# A nanobody against an ArsR/SmtB repressor-family protein

An aspartate near the end of a helix sat at the centre of this site, between a largely nonpolar patch and a glycine-rich loop. It belongs to the target, an ArsR/SmtB family transcription factor from Geminicoccus. Nothing here was measured: the structures were predicted, and every statement about binding was inferred from them.

Target sequence: MQTVLVAERAERATRLLRVMANEHRLAILCRIAGAEQSVGELARQTGLSQSAISQHLARLRREDLVRTRRDAQTVWYSLASGEAREMIATLDRLFGGRPQAAAHLAGEDGVVT

Starting nanobody: EVQLVESGGGLVQPGGSLRLSCAASGFDFEYFSMYWVRQAPGKGLEWVATISSDGGNKYYVDSVKGRFTISRDNAKKSLYLQMNSLRAEDTAVYYCARAKAPLGFNVDFSPENYYRGQGTLVTVSS

Backbone model:
Amino acid sequence: MQTVLVAERAERATRLLRVMANEHRLAILCRIAGAEQSVGELARQTGLSQSAISQHLARLRREDLVRTRRDAQTVWYSLASGEAREMIATLDRLFGGRPQAAAHLAGEDGVVT
Amino acid sequence: EVQLVESGGGLVQPGGSLRLSCAASGFDFEYFSMYWVRQAPGKGLEWVATISSDGGNKYYVDSVKGRFTISRDNAKKSLYLQMNSLRAEDTAVYYCARAKAPLGFNVDFSPENYYRGQGTLVTVSS
């Protein structure tokens, strides 16, 4: 009984990690974690085609990481998984720090902010 | 709707202190790193400080280290900047900011990548 319960929790955790372990899907999830996004907005932000974005969103939706609402002819995606939200916040804490754009601009432009 | 409202700016003499506040609403504040940025008259935006979502990690531009302290209260959805030993060069409009996407993918301080409030003016003058 207890071994079965541990295996089920490990399987759920592994499935979450496997879905998030793609740089494009993680970037999409981070954008969605910040605010609702449409396919068009995600394509502009990531540089991926709308077809590629739609395929990633379909995978995320099948895994219950995102949910949708329809507003007129636009489908808006939002984050649906509390576990994914916690993982994104944890990654942001672990890999966050000084803004890279500010450090990059200081090094390249010679103008320090 | 994400809203950030800064307050606490004013006129202060060199060597003085001010405490800035930022009231956040429209998002789950406890899941986001927060930033203070400033804009001196006629200049671009300058990053001042970052605080992680849990308050555990704090980062500062070198010119304010030891003088400024960033802090947050997640229960009150509030961000703070304690500014001590103020100098004329600290004169600026100060903005509270949140990145539009965590992890900083394709992030800079432009309006496309950050939410910010309307700012609060700090003037350090004799």

Numbering runs sequentially along each chain and follows no antibody scheme. In the starting model, binder Ser33, Pro102 and Leu103 surrounded that aspartate, Asp92. Each mutant was made from and compared with the parent, meaning the best design up to that point.

## 1. Tyr31→His + Phe32→Gln

In CDR1, Tyr31 lay against target Arg85, Glu86 and Ala89, hydrogen-bonding to Glu86, while Phe32 covered target Ala33 and Gly34. Replacing both was predicted to weaken binding greatly. No reliable complex emerged, perhaps because smaller, more polar side chains covered these helices poorly.

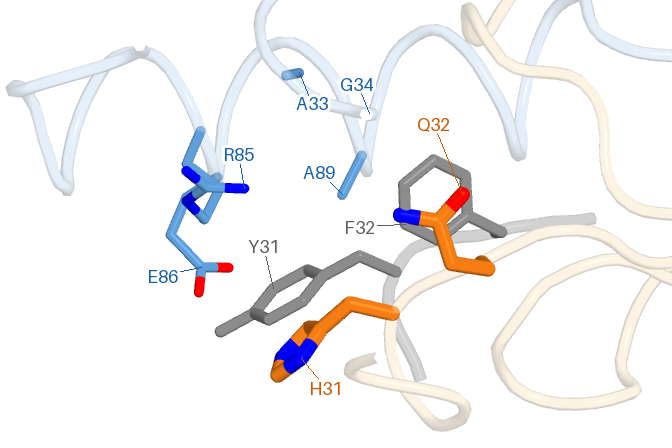
Tyr31→His + Phe32→Gln, with old side chains gray, new ones orange, and target Ala33, Gly34, Arg85, Glu86 and Ala89 blue. In every panel, a dashed line is a polar contact in that particular model; the text follows the consensus of the predictions, so the two can differ.

## 2. Pro102→Trp + Tyr114→Val

Pro102 in CDR3 nestled among target Cys30, Ile88 and Asp92, and binder Tyr114 grazed target Pro99. The predicted loss was large, and the nanobody could not be placed with confidence. Tryptophan may have been too bulky for the proline's niche.

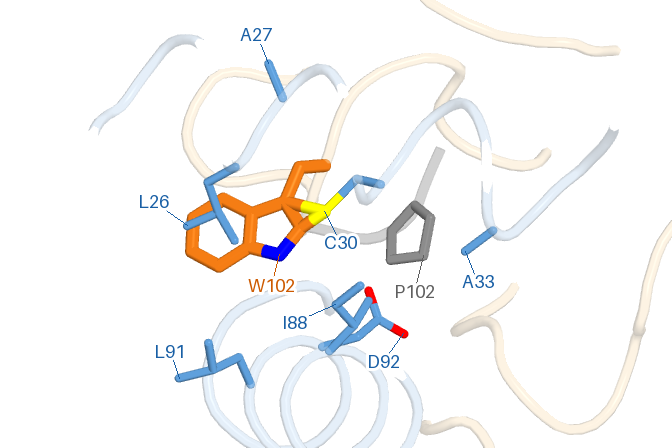
Pro102→Trp beside target Cys30, Ile88 and Asp92.

## 3. Phe32→Thr + Arg98→Tyr

Binder Phe32 and Arg98 both touched target Gly34, with the arginine hydrogen-bonding to its backbone. Predicted binding was sharply reduced. The model gave no dependable arrangement, plausibly because both contacts at this helix end were disturbed together.

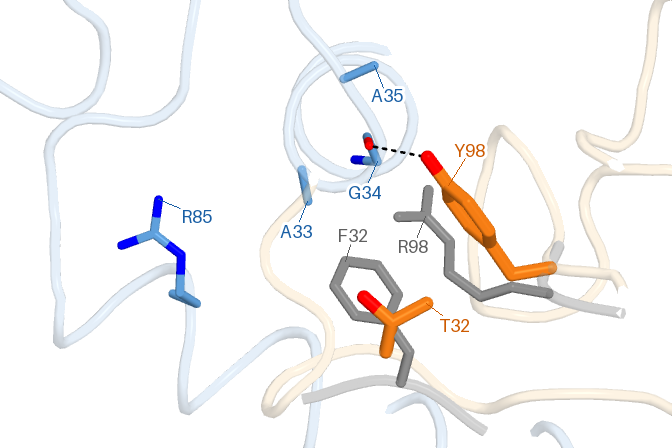
Phe32→Thr + Arg98→Tyr near target Ala33, Gly34 and Ala35.

## 4. Arg98→Asn + Tyr115→Leu

This mutant replaced binder Arg98, the partner of target Gly34, along with Tyr115, which brushed target Gly34 and Ala35. A large predicted loss followed, with the pose unresolved. Asparagine was probably too short to keep the backbone bond, although Leu115 may have contributed.

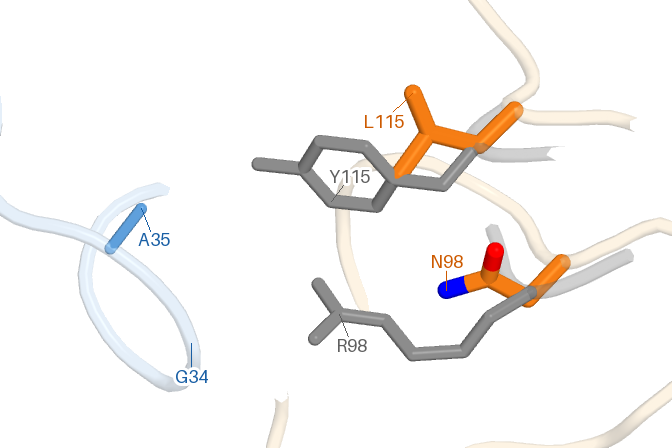
Arg98→Asn + Tyr115→Leu beside target Gly34 and Ala35.

## 5. Ser33→Asp + Tyr59→Phe

Binder Ser33 hydrogen-bonded to target Asp92, and Tyr59 in CDR2 rested on target Gly97. The pair was predicted to weaken binding severely. No trustworthy pose remained to inspect, but a new carboxylate facing Asp92 would be expected to repel it.

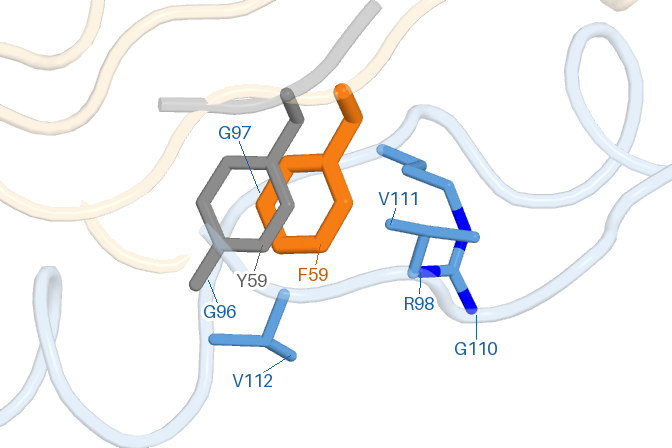
Tyr59→Phe near target Gly96, Gly97 and Arg98.

## 6. Leu103→Val + Asp108→Asn

Leu103 in CDR3 contacted target Leu26, Cys30, Leu91 and Asp92, while binder Asp108 had no steady partner. Predicted binding was reduced. Val103 kept the hydrogen bond from its backbone to Asp92, and binder Thr50 gained one to target Gly97. However, the shorter side chain no longer reached Leu26, a likely source of the loss.

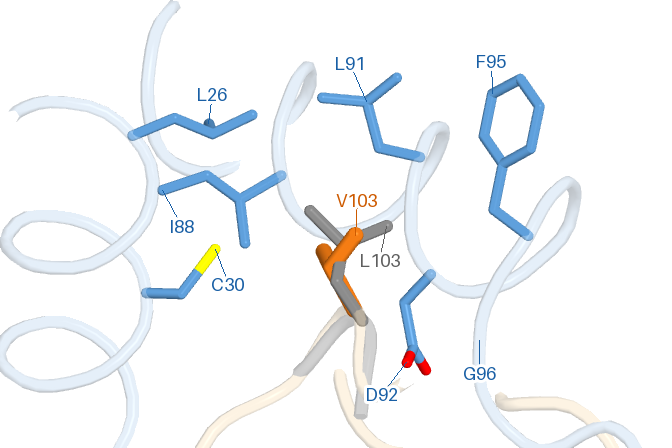
Leu103→Val among target Leu26, Cys30, Leu91 and Asp92.

## 7. Ala101→Ser + Pro102→Met

Binder Ala101 lay on target Cys30 and Arg31, next to Pro102 in its niche. The result was a predicted loss. Met102 reached target Ala33 and Ala89 and made a main-chain hydrogen bond with Cys30, but left Asp92, while Ser101 left Cys30 and the pose shifted. Proline's rigidity may have mattered more than the added reach.

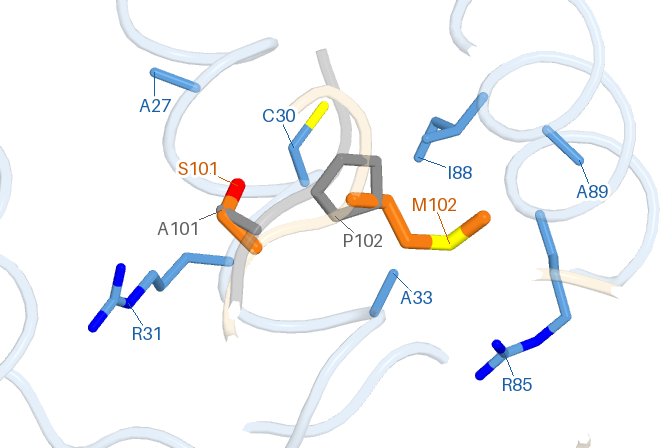
Ala101→Ser + Pro102→Met with target Cys30, Arg31, Ala33 and Ile88.

## 8. Ser33→Thr + Asp54→Ser

Binder Ser33 bonded to target Asp92, and Asp54 in CDR2 formed a salt bridge with target Arg93. Predicted binding fell steeply. Thr33 kept its bond, but Ser54 hardly reached Arg93, and the shifted nanobody lost its Tyr59 contact with target Gly97. The missing salt bridge seemed the likelier cause.

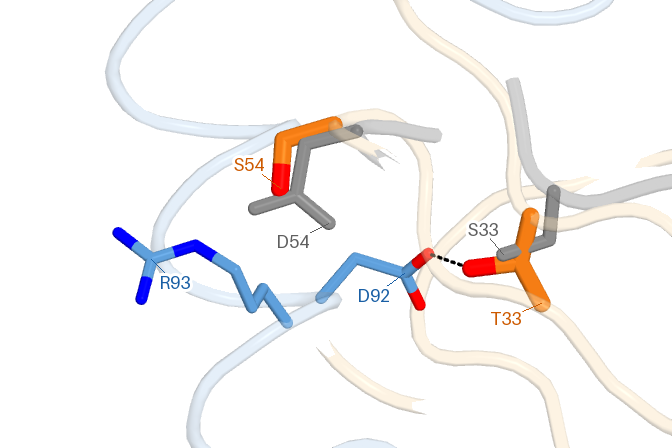
Ser33→Thr + Asp54→Ser facing target Asp92 and Arg93.

## 9. Phe32→Thr + Val107→Tyr

Binder Phe32 covered target Ala33 and Gly34, whereas Val107 only skimmed the target's Ala101. These changes brought a large predicted loss and no settled pose. Both mutants carrying Thr32 fared badly, suggesting a role for the ring, though neither isolated it.

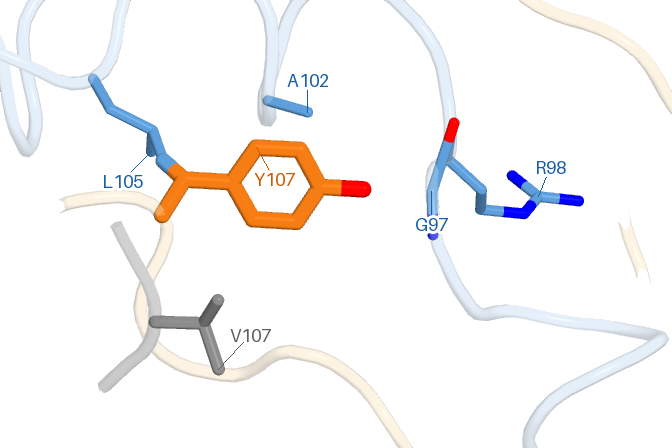
Val107→Tyr near target Gly97, Arg98, Ala102 and Leu105.

## 10. Ser53→Arg + Asp54→Ser

Binder Ser53 lightly touched target Ala89, beside the bridge from Asp54 to target Arg93. Predicted binding was greatly reduced, and the placement was uncertain. Removing an acid while adding a base probably made CDR2 a poor electrostatic match for Arg93.

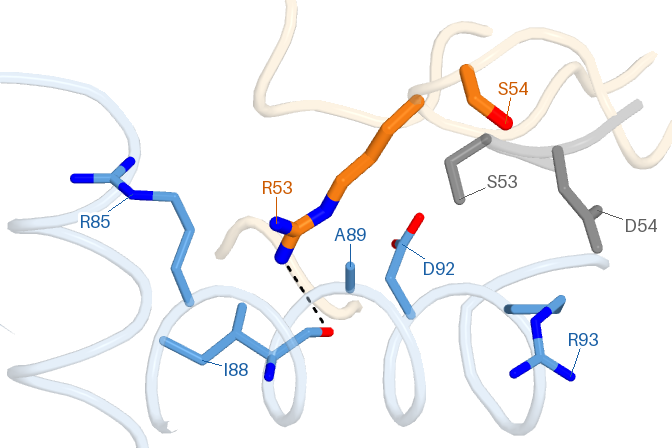
Ser53→Arg + Asp54→Ser beside target Ala89, Asp92 and Arg93.

## 11. Pro102→Ile + Phe109→Ile

In CDR3, Pro102 sat against target Cys30, Ile88 and Asp92, and Phe109 against target Pro99. The two isoleucines were predicted to weaken binding drastically. Without a credible pose, an altered loop shape could not be distinguished from lost aromatic packing.

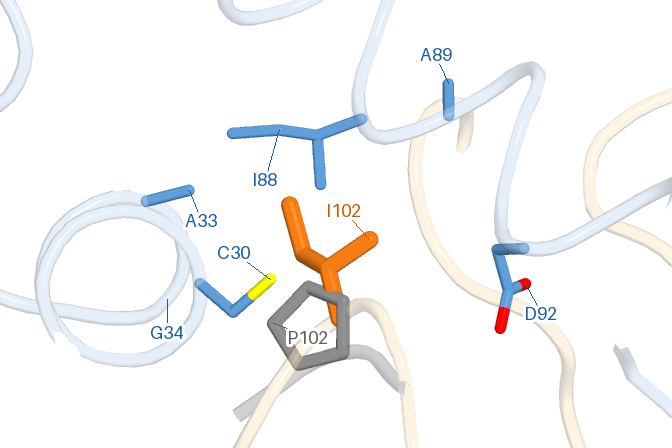
Pro102→Ile among target Cys30, Ala33, Ile88 and Asp92.

## 12. Ser52→Lys + Lys100→Gly

Binder Ser52 made glancing contact with target Arg93, as did Lys100 with target Cys30, Arg31 and Gly34. This was a predicted loss. Lys52 hydrogen-bonded to the backbone of target Arg93 and Gly96, but the pose moved, separating binder Tyr59 from target Gly97 and binder Ala101 from target Cys30. Those losses, or glycine's flexibility, may have outweighed the new bonds.

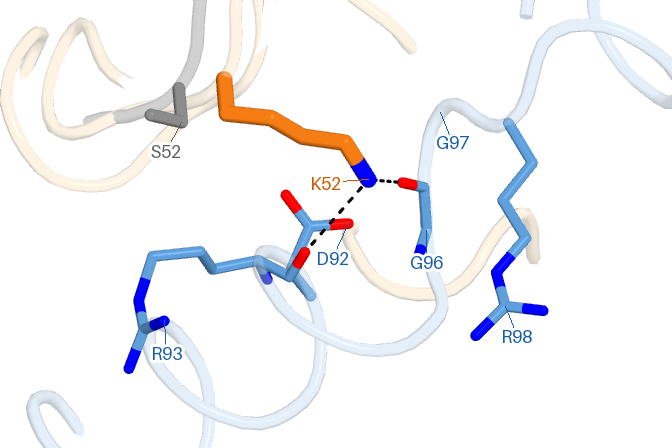
Ser52→Lys near target Arg93, Gly96 and Gly97.

## 13. Ser53→Phe + Lys100→Arg

With the starting design still the parent, binder Ser53 only grazed target Ala89, and Lys100 the helix bearing target Cys30. Predicted binding was improved, and this mutant became the parent. Phe53 lay across target Ala89 and Arg93, while Arg100 stayed peripheral. In the adjusted pose, binder Thr50 engaged target Gly97 and binder Ser52 met Arg93, although binder Tyr31 released target Glu86. Packing of the ring against the helix plausibly explained the gain, but neither change was tested alone.

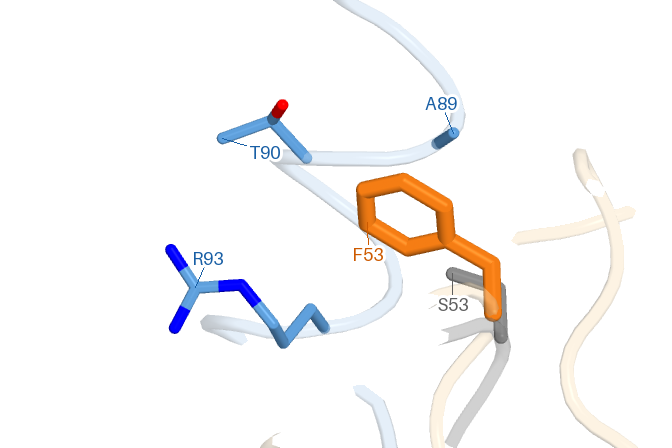
Ser53→Phe with target Ala89, Thr90 and Arg93.

## 14. Glu30→Lys + Asp54→Gly

Binder Glu30 had no lasting target contact, while Asp54 still paired with target Arg93. The predicted loss was large, with no convincing complex. Every mutant lacking Asp54 had fared this way, pointing to the salt bridge, though each carried a second change.

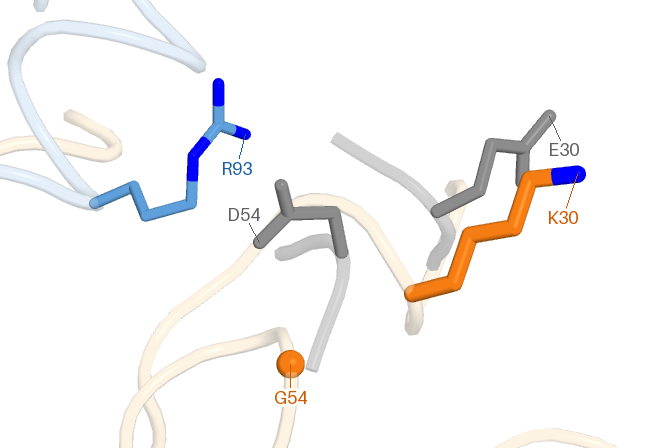
Glu30→Lys + Asp54→Gly, shown with target Arg93.

## 15. Ser33→Arg + Tyr59→Gln

Binder Ser33 hydrogen-bonded to target Asp92, and Tyr59 lay along target Gly97 and Arg98. The pair was predicted to strengthen binding and was carried forward. Arg33 formed a salt bridge with Asp92, bonded to its backbone and extended over target Gly96 and Gly97. Binder Gln59 and Tyr35 bonded to the backbone of target Arg98 and Gly97 respectively, while binder Thr50 and Asn57 gave up hydrogen bonds. Charge pairing and a better fit to the loop's exposed backbone may both have helped.

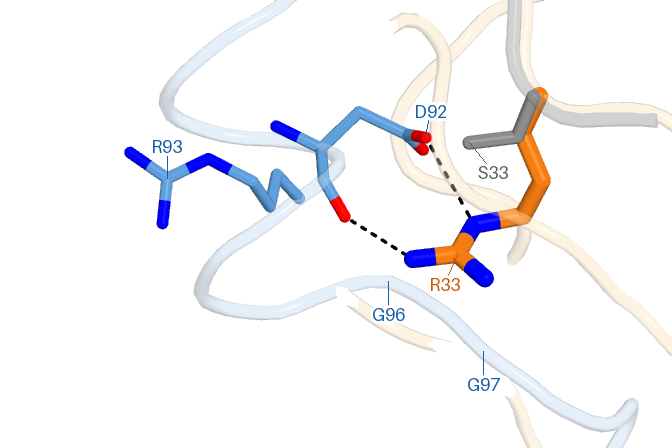
Ser33→Arg beside target Asp92, Arg93, Gly96 and Gly97.

## 16. Arg33→Ser + Phe53→Ser

Binder Arg33, paired with target Asp92, and Phe53, lying on target Ala89 and Arg93, both reverted to serine. Predicted binding was reduced. Ser33 offered only a hydrogen bond, Ser53 scarcely met Ala89, and binder Tyr35 lost its bond to target Gly97. Because binder Gln59 and Arg100 remained, this supported the value of Arg33 and Phe53 as a pair.

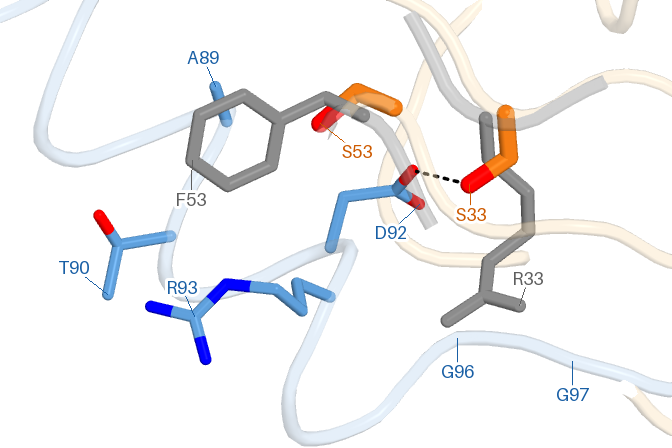
Arg33→Ser + Phe53→Ser near target Ala89, Asp92 and Arg93.

## 17. Arg33→Lys + Leu103→Phe

Binder Arg33 spanned target Asp92, Gly96 and Gly97, and Leu103 reached target Leu26. A large predicted loss resulted. Lys33 kept the salt bridge but left both glycines, and binder Tyr35 and Gln59 lost their bonds to the loop. Phe103 met target Phe95 in place of Leu26. Preserving charge and hydrophobicity was apparently insufficient when the shapes differed.

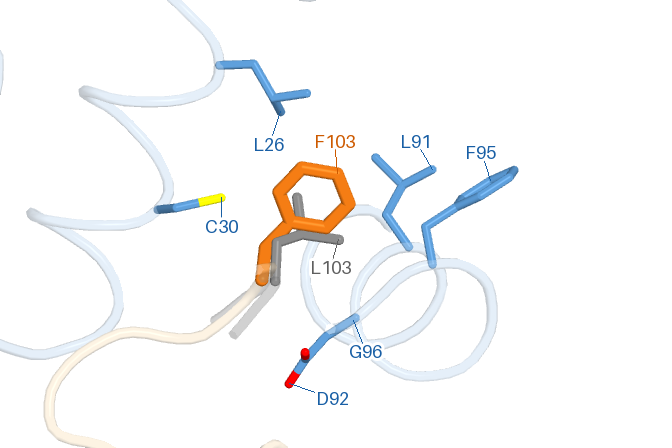
Leu103→Phe among target Leu26, Cys30, Leu91 and Phe95.

## 18. Tyr35→Met + Pro102→Met

Binder Tyr35 bonded to target Gly97 and touched Pro99, while binder Pro102 contacted target Cys30, Ala33 and Ile88. The methionines were predicted to weaken binding. Met102 again added a main-chain bond to Cys30 and contact with target Ala89, but Met35 lost the hydrogen bond and most of the Pro99 contact, and binder Arg33 left Gly97. A looser hold on the target loop probably contributed.

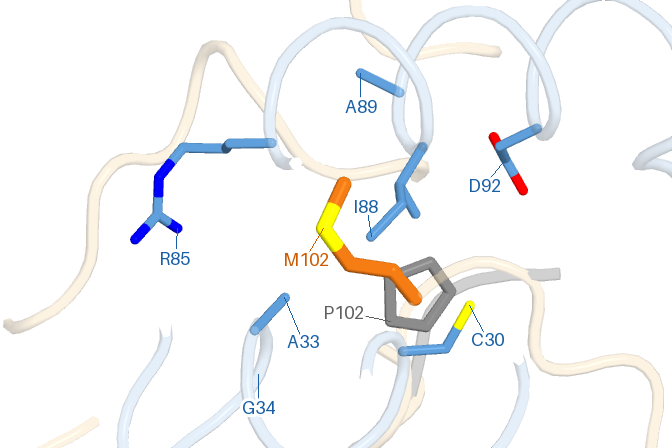
Pro102→Met with target Cys30, Ala33, Ile88 and Ala89.

## What this target wants from a binder

The best design was mutant 15, carrying Ser33→Arg + Ser53→Phe + Tyr59→Gln + Lys100→Arg. Its interface was modelled with confidence, and its predicted binding was improved over the start.

Final nanobody: EVQLVESGGGLVQPGGSLRLSCAASGFDFEYFRMYWVRQAPGKGLEWVATISFDGGNKQYVDSVKGRFTISRDNAKKSLYLQMNSLRAEDTAVYYCARARAPLGFNVDFSPENYYRGQGTLVTVSS

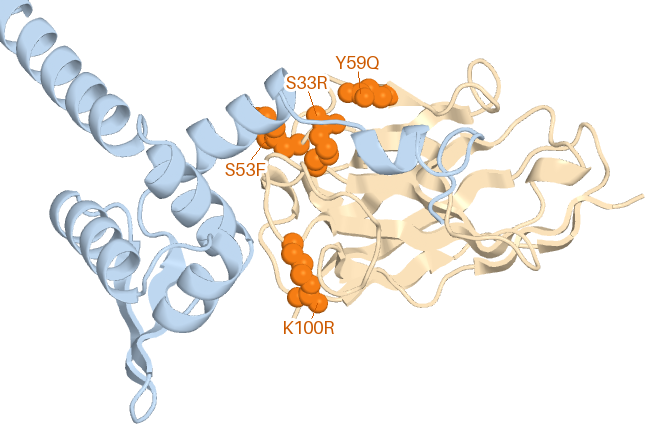
The final complex, with the target pale blue, the binder pale orange and side chains that differ from the start as orange spheres.

The predictions favored complementary charges across the target's Asp92 and Arg93, supplied by arginine at binder position 33 and aspartate at 54, with a phenylalanine at 53 covering the adjacent helix. In CDR3 they favored a compact proline at 102 and a leucine at 103 shaped to reach target Leu26.

Along the target loop, the preferred design offered hydrogen bonds to the backbone from Tyr35 and Gln59, and set the rings of Tyr35, Trp47 and Phe109 against target Pro99. At the other edge, it kept binder Phe32 and Arg98 beside target Gly34.

Since changes always came in pairs, these individual preferences remain inferences. The predictions argued against an acid facing Asp92, removal of the acid facing Arg93, loss of the interface aromatics, and resizing binder residues 102 or 103, even where that added new contacts.